The target was UDP-N-acetylglucosamine kinase from Cyanophyceae.

Target sequence: MTTIAITGLPGSGKTHLATALSLALQARGDASLLLHTDLLKVTLRQFDLPLTGPTYRGDIAAKLAAVRPYLEAQVAKAQRDRYYLVIEGTLALGFQPASGGSVCLELPAAERQRRIASKPIAARASLATSDLTAYAQLLRQQTPVAALRLDAMQPVAAQVQAILSAIAPA

Starting binder: SKKKFFFSKKFLKNFEKLFKIIKKYFPKSENEFIFKNQIQQLKDFFAFLFGEESKEEIEKLFKKFFQ

In silico complex, binder last:
Amino acid sequence: MTTIAITGLPGSGKTHLATALSLALQARGDASLLLHTDLLKVTLRQFDLPLTGPTYRGDIAAKLAAVRPYLEAQVAKAQRDRYYLVIEGTLALGFQPASGGSVCLELPAAERQRRIASKPIAARASLATSDLTAYAQLLRQQTPVAALRLDAMQPVAAQVQAILSAIAPA
Amino acid sequence: SKKKFFFSKKFLKNFEKLFKIIKKYFPKSENEFIFKNQIQQLKDFFAFLFGEESKEEIEKLFKKFFQ
């Protein structure tokens, strides 16, 4: 069965797309599970649990190393039990599922800036203090060459259909 | 006899904080399918973090907080 890993900059609509895709698969009668990597990140932080070494708050490389074995186990389980697995979030960076593909949401910098400027000041301050620059560099460096790159300006339904078409059997 | 797994008081306090975050992040009233999906993913992650012997205690914990 196909695993779809969805990445992109914070604010690009990854969660919305992943949710819509999972619901579309279920609506056509396909078994599917949705994994938000933000929940893994929040859990690790709340319990201060390093999986492979010291916990580094703000250290993306350590967080990726902590979650990657779990992501691999989830892909293997989905293949064995024959359901679609949709993985989304910043901690799916550089992940190419063994049986599936990756999707990278692209959002023009001007549009990201407009969306950020439209938020309450407290929300903007939180976004401005993230590791966005470091993540953007890693996203450019580690997104698989074969990744399906989608325009996040398009309606989410069009993005879902592009993914469904890309994973359709021949 | 087999090892008995249990969660410390510190763990349970941290779990209660996580539970409140999850309810705000994924309120059941907006989409029950997505909410149930996220609860299952968290159970699977806890089993991964704390080992298979913790599964029974994980089920009790989630049932107590998410029923």

All structures and outcomes here were computed predictions, not laboratory measurements.

## Mutant 1: K17P/F26Y

In the starting binder, K17 on helix 1 lay against target Q46, and loop residue F26 touched target H36 and L39. Predicted affinity was about the same with K17P/F26Y, so the start remained the working design. P17 still met Q46, while Y26 kept only H36. Proline usually strains a helix, but the pair showed no net cost.

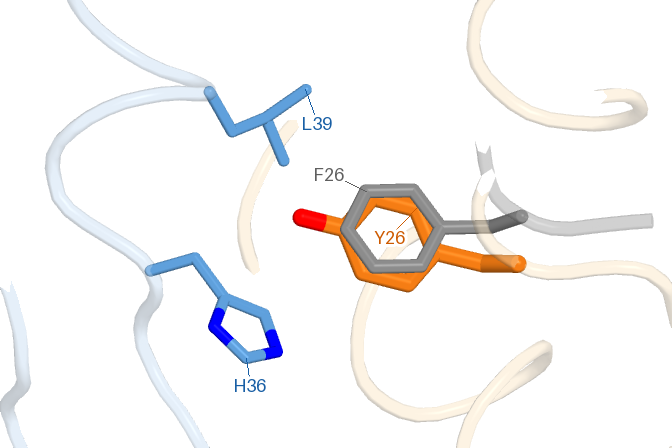
F26Y beside target H36 and L39, with the old side chain gray, the new one orange and target residues blue. The close-ups each come from a single predicted structure, whose polar contacts are dashed; the text counts only contacts that most of the models share.

## Mutant 2: F33L/N37S

On helix 2, binder F33 touched target L23 and Q26, while N37 rested on target L33 and L34 and hydrogen-bonded to the L34 backbone. Shortening both left the modelled interaction essentially unchanged, and neither mutation was kept. The new leucine retained Q26 and the serine preserved the backbone bond, which may have been enough.

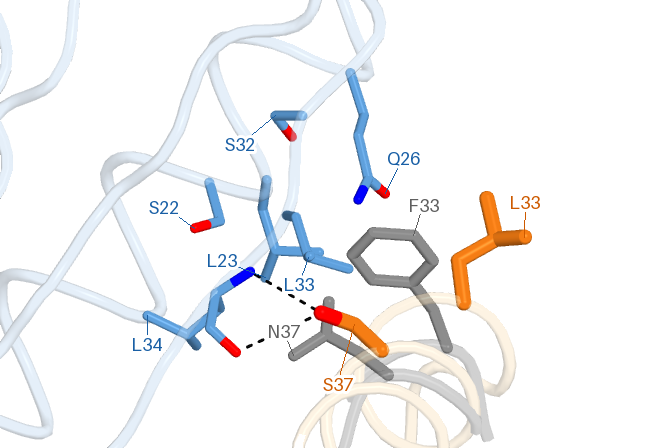
F33L/N37S with target L23, Q26, L33 and L34.

## Mutant 3: K3Y/N37Q

Binder K3 sat in a loop with no steady target contact, whereas N37 bonded to the target strand at L34. Predicted affinity was higher, and K3Y/N37Q became the working design. Q37 hydrogen-bonded to the backbones of both target S32 and L34. Binder Q41 gained bonds to target Y70 and Q74, and N14 to the target Q46 backbone. Since Y3 also lacked steady contact, glutamine's longer reach was the likelier cause, though it was not tested alone.

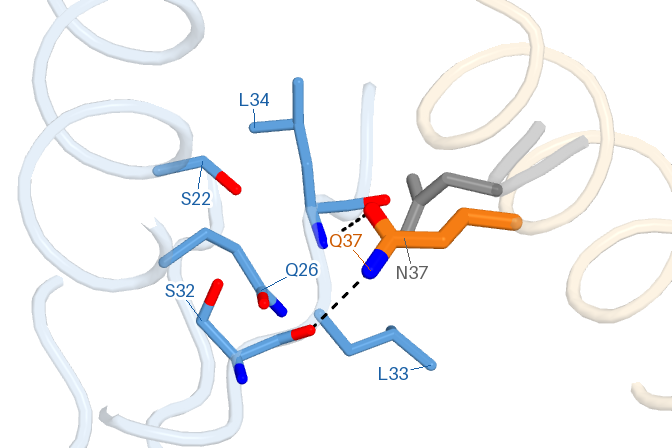
N37Q with target S32, L33 and L34.

## Mutant 4: F33L/F48I

Two helix 2 rings were replaced: F33, then touching target Q26, and F48, lying on target P69 and Y70. The modelled interaction got far weaker, and the mutant was dropped. I48 met target A73 and Q74 instead, and the bonds from binder Q37 to target L34 and from Q41 to target Y70 disappeared. As F33L had been tolerated in mutant 2, the branched isoleucine was probably a poor substitute for a ring against Y70.

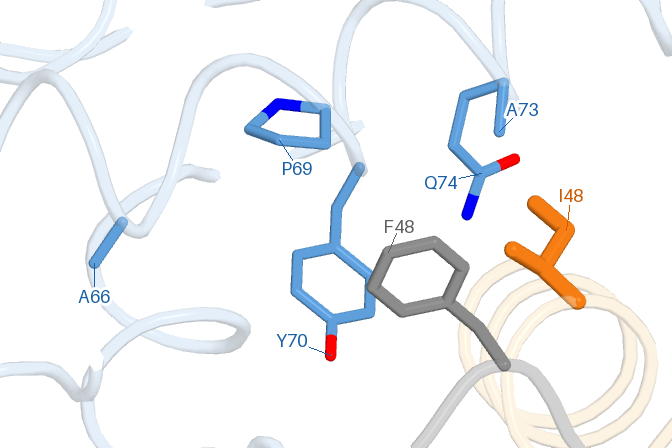
F48I with target P69, Y70, A73 and Q74.

## Mutant 5: K17M/Q41E

Binder K17 touched target Q46; Q41, on helix 2, contacted target L33 and L35 and hydrogen-bonded to Y70 and Q74. This pair lowered predicted affinity and was not kept. M17 stayed on Q46, while E41 held L35 and Y70 but lost L33 and Q74. A carboxylate lacks the amide's hydrogen-bond donor, and its charge likely sat poorly among leucines.

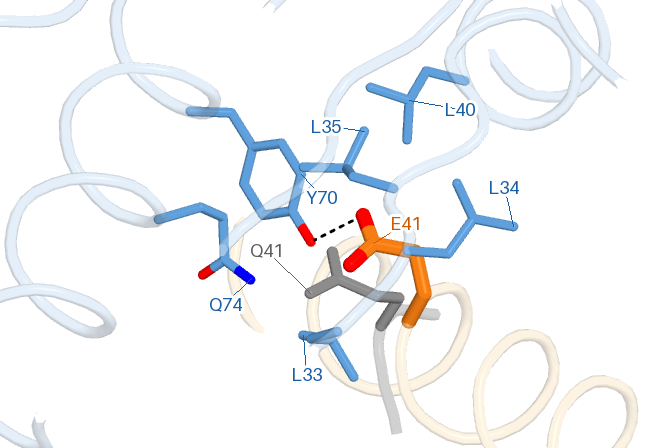
Q41E with target L33, L35, Y70 and Q74.

## Mutant 6: F11Y/L18D

In helix 1, F11 leaned on target F47 and L18 on target T43. Predicted affinity was far lower with F11Y/L18D, so the working design stood. The binder shifted: Y11 bonded to the target V42 backbone, D18 formed a salt bridge with target R45, and binder N14 and K17 lost contacts with target Q46 and F47. A negative charge facing a largely nonpolar surface plausibly drove the shift, although F11Y may have contributed.

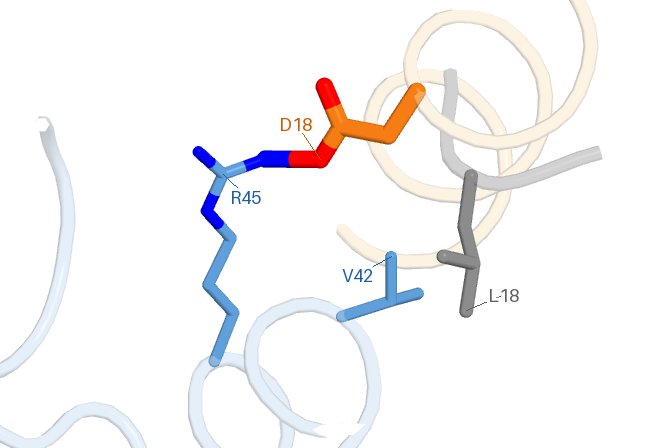
L18D with target V42 and R45, the old binder overlaid on the new pose.

## Mutant 7: Q37F/D44L

Hydrophobic residues replaced binder Q37, which bonded to the target backbone at S32 and L34, and D44, which touched target Y70 from helix 2. The result was a weaker modelled interaction, and both were discarded. F37 lay on target L33 and L34, and the new leucine reached target K77. A phenyl ring cannot make glutamine's hydrogen bonds, a likely reason for the decline; binder Q41 also lost its bond to target Q74.

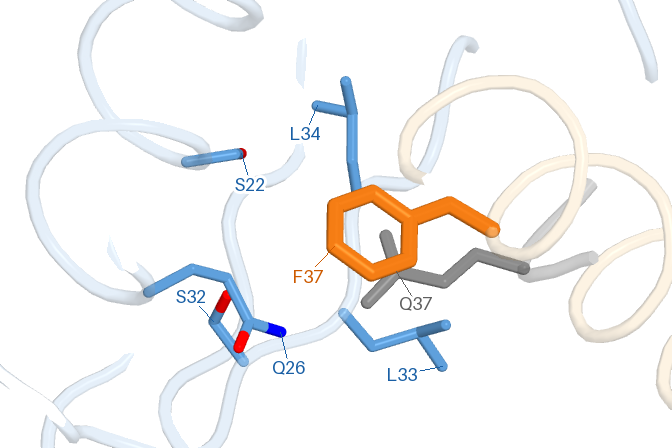
Q37F with target S32, L33 and L34.

## Mutant 8: K17N/I34M

Binder K17 contacted target Q46, and I34 on helix 2 contacted target L23. Predicted affinity hardly moved, leaving the working design in place. N17 kept Q46, and M34 switched to target L34. Trading one leucine contact for another appeared to be an even exchange.

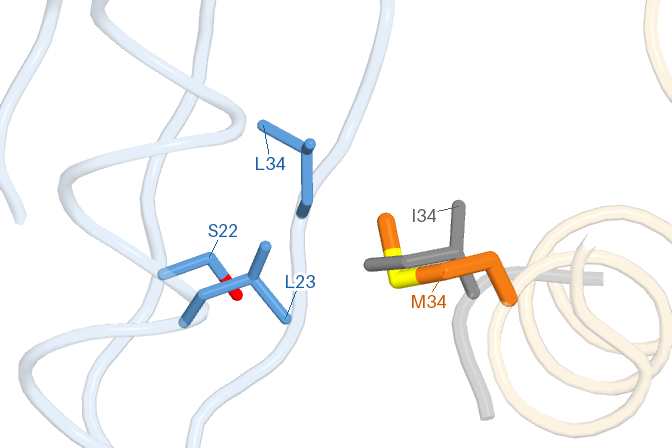
I34M with target S22, L23 and L34.

## Mutant 9: D44Y/F48Y

Binder D44 and F48 both touched target Y70, with F48 also on P69. With tyrosine at each, the modelled interaction got stronger, and both mutations entered the working design. Y44 spanned target L33, Q74 and K77, while Y48 stayed on Y70. The broader surface covered by Y44 may have outweighed some lost hydrogen bonds from binder N14 and Q41, but the two tyrosines' contributions were not separated.

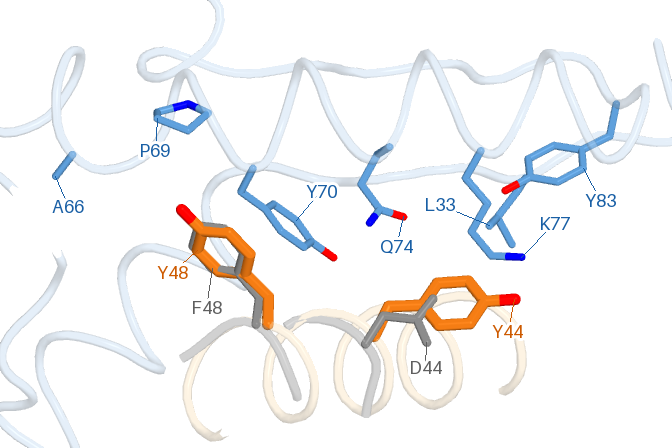
D44Y/F48Y with target L33, P69, Y70, Q74 and K77.

## Mutant 10: F45Y/Y48F

Binder F45 nestled among target L40, T43, L44 and Y70, and Y48, a turn further along helix 2, touched Y70. Predicted affinity came out lower, and the pair was set aside. Y45 kept the same partners and F48 regained target P69, so the contacts did not explain the loss. Adding a hydroxyl in a mostly nonpolar pocket, removing one at position 48, or both could have been responsible.

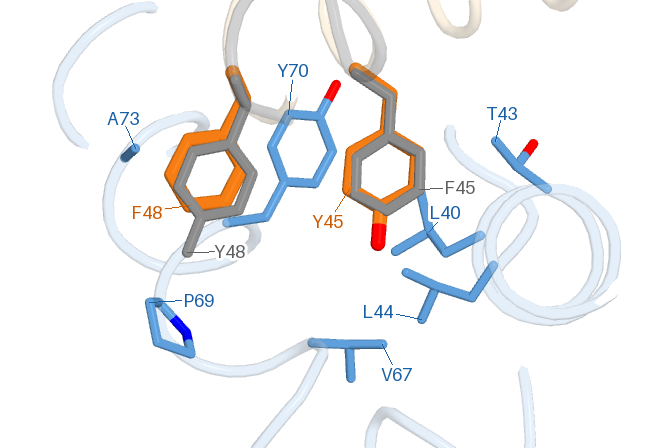
F45Y/Y48F with target L40, T43, L44, P69 and Y70.

## Mutant 11: F15W/Y48F

Binder Y48, on target Y70, was reverted again, this time with enlargement of helix 1 residue F15, which touched target F47. The modelled interaction weakened, and the working design was retained. W15 still met F47 and F48 added target P69, offering no clear explanation. Two declines sharing Y48F suggested that the hydroxyl mattered, without isolating it.

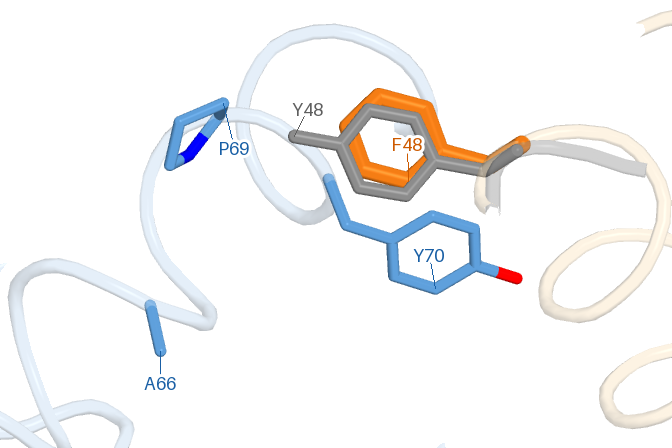
Y48F with target A66, P69 and Y70.

## Mutant 12: N14R/F33Y

Binder N14, on helix 1, hydrogen-bonded to target Q46 and touched F47; F33 lay against target L23 and Q26. There was little change in predicted affinity, and the pair was not adopted. R14 bonded to the F47 backbone and formed a salt bridge with target D48, while Y33 exchanged L23 for a bond to target S32. These polar contacts may only have repaid what was lost.

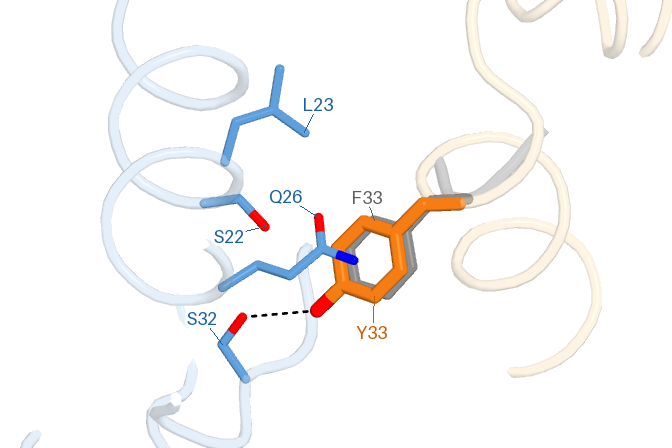
F33Y with target L23, Q26 and S32.

## Mutant 13: I21L/F46D

I21 on helix 1 touched target V42, and F46 on helix 2 covered target T43 and F47. The modelled interaction became much weaker, and the mutant was rejected. The binder could not be placed reliably, so no new contacts could be read. Swapping a ring for a charge against a hydrophobic patch seemed more damaging than the conservative I21L, although neither was tried alone.

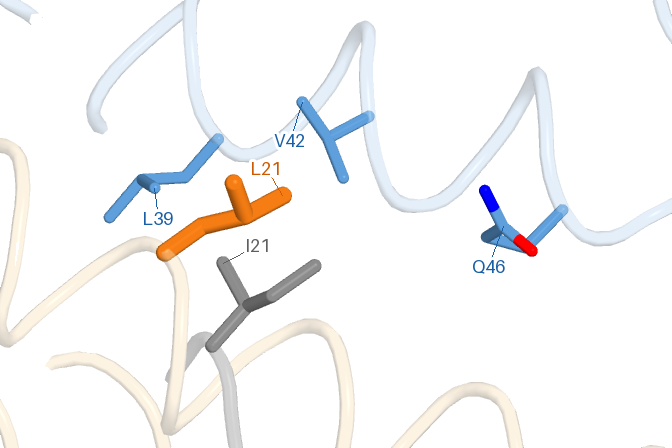
I21L with target L39, V42 and Q46.

## Mutant 14: L18H/F33T

Binder L18 now contacted target V42, T43 and F47, and F33 contacted target L23 and Q26. Predicted affinity stayed roughly level, and the working design did not change. H18 hydrogen-bonded to target Q46, and T33 kept Q26. Binder I21 and I22 picked up contacts around Q46 as N14 and K17 lost theirs, perhaps compensating. Position 18 thus accepted a polar residue, hinting that charge had been the problem with aspartate.

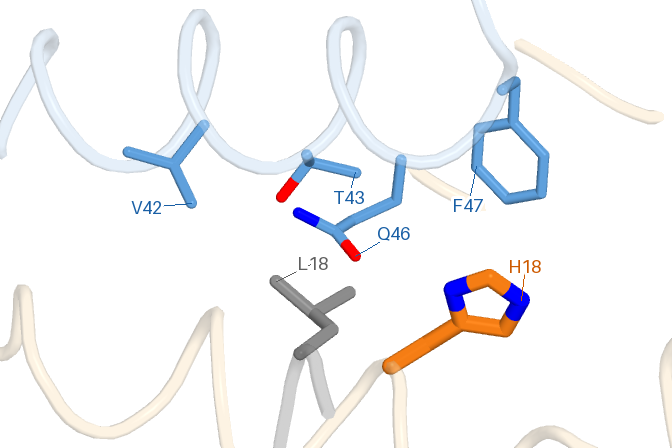
L18H with target V42, T43, Q46 and F47.

## Mutant 15: N14R/Q41N

Binder N14 met target Q46 and F47, while Q41 lay along target L33, L34 and L35 and bonded to the L34 backbone. N14R/Q41N gave higher predicted affinity and was carried forward. R14 touched F47 and bonded to its backbone, N41 kept the L34 bond, and binder Y25 gained packing against target D38 and V42. Because N14R had brought no gain alongside F33Y, a better fit of the shorter amide seemed plausible, though the gain may have needed both mutations.

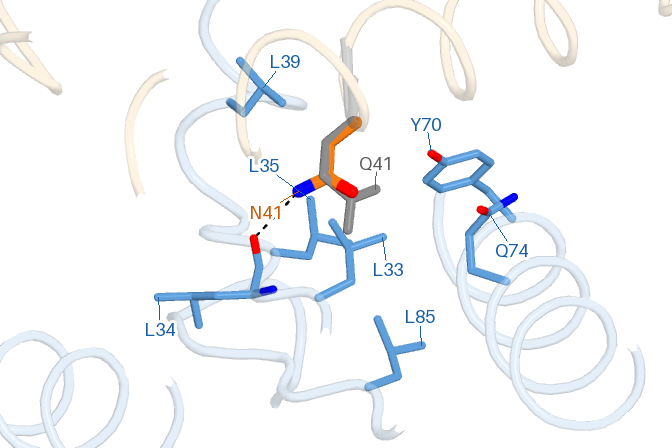
Q41N with target L33, L34, L35 and Y70.

## Mutant 16: I21V/Y48K

Binder I21 rested on target V42 and Y48 on target Y70. A far weaker modelled interaction followed their replacement, so neither mutation was retained. V21 and K48 kept those partners, but binder Y25 left V42, F33 left target L23, and Q38 lost its bond to the target H36 backbone. Lysine probably could not reproduce ring packing against Y70, although the smaller valine may also have cost something.

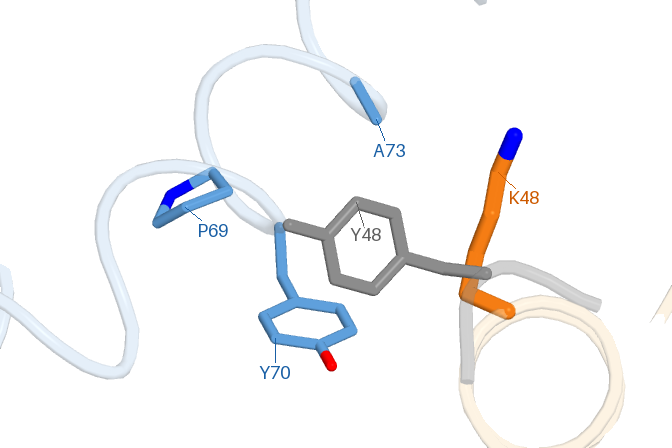
Y48K with target P69, Y70 and A73.

## Mutant 17: I22K/Y48E

Charged residues replaced helix 1 residue I22, on target L39, and binder Y48, on target Y70. Predicted affinity was much lower, and the working design was kept. K22 still reached L39, but E48 had no steady contact, and the binder F45 backbone lost its bond to Y70. Losing the ring at 48 was again a likely cause, possibly compounded by a charge beside L39.

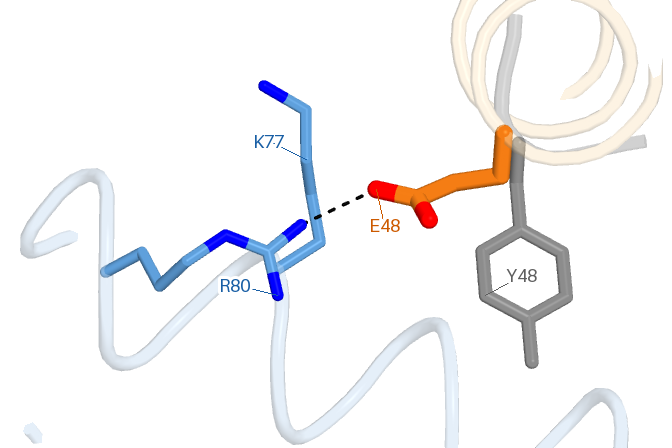
Y48E with target K77 and R80, the old binder overlaid on the new pose.

## What the predictions favored

The best design was mutant 15, carrying K3Y/N14R/N37Q/Q41N/D44Y/F48Y. Its predicted affinity was far higher than the start's, and its interface was modelled with confidence.

Final binder: SKYKFFFSKKFLKRFEKLFKIIKKYFPKSENEFIFKQQIQNLKYFFAYLFGEESKEEIEKLFKKFFQ

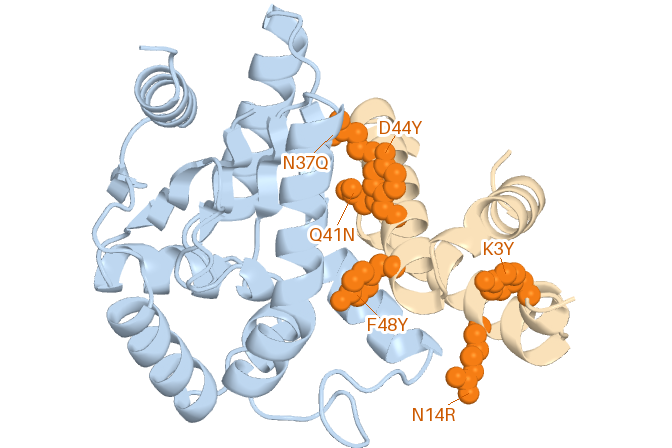
The whole final complex, with the target pale blue, the binder pale orange and side chains that differ from the start as orange spheres.

The predictions favored aromatic residues on helix 2: Y44 across target L33 and K77, F45 among target L40, T43, L44 and Y70, F46 on target T43 and F47, and Y48 against Y70. Along the target strand from S32 to L35, they favored neutral amides that bonded to the backbone, glutamine at binder position 37 and asparagine at 41. Helix 1 covered target L39, V42, T43 and F47 with hydrophobic F11, F15, L18, I21 and I22, joined by R14 at the F47 backbone. Binder positions 17, 26, 33 and 34 appeared more forgiving.

The clearest thing to avoid was losing the ring at binder position 48, since every such mutant had far lower predicted affinity. Mutants with an acid at 18, 41 or 46, lysine at 22, or phenylalanine at 37 were also disfavored. All mutations came in pairs, so these preferences for single positions remained inferences.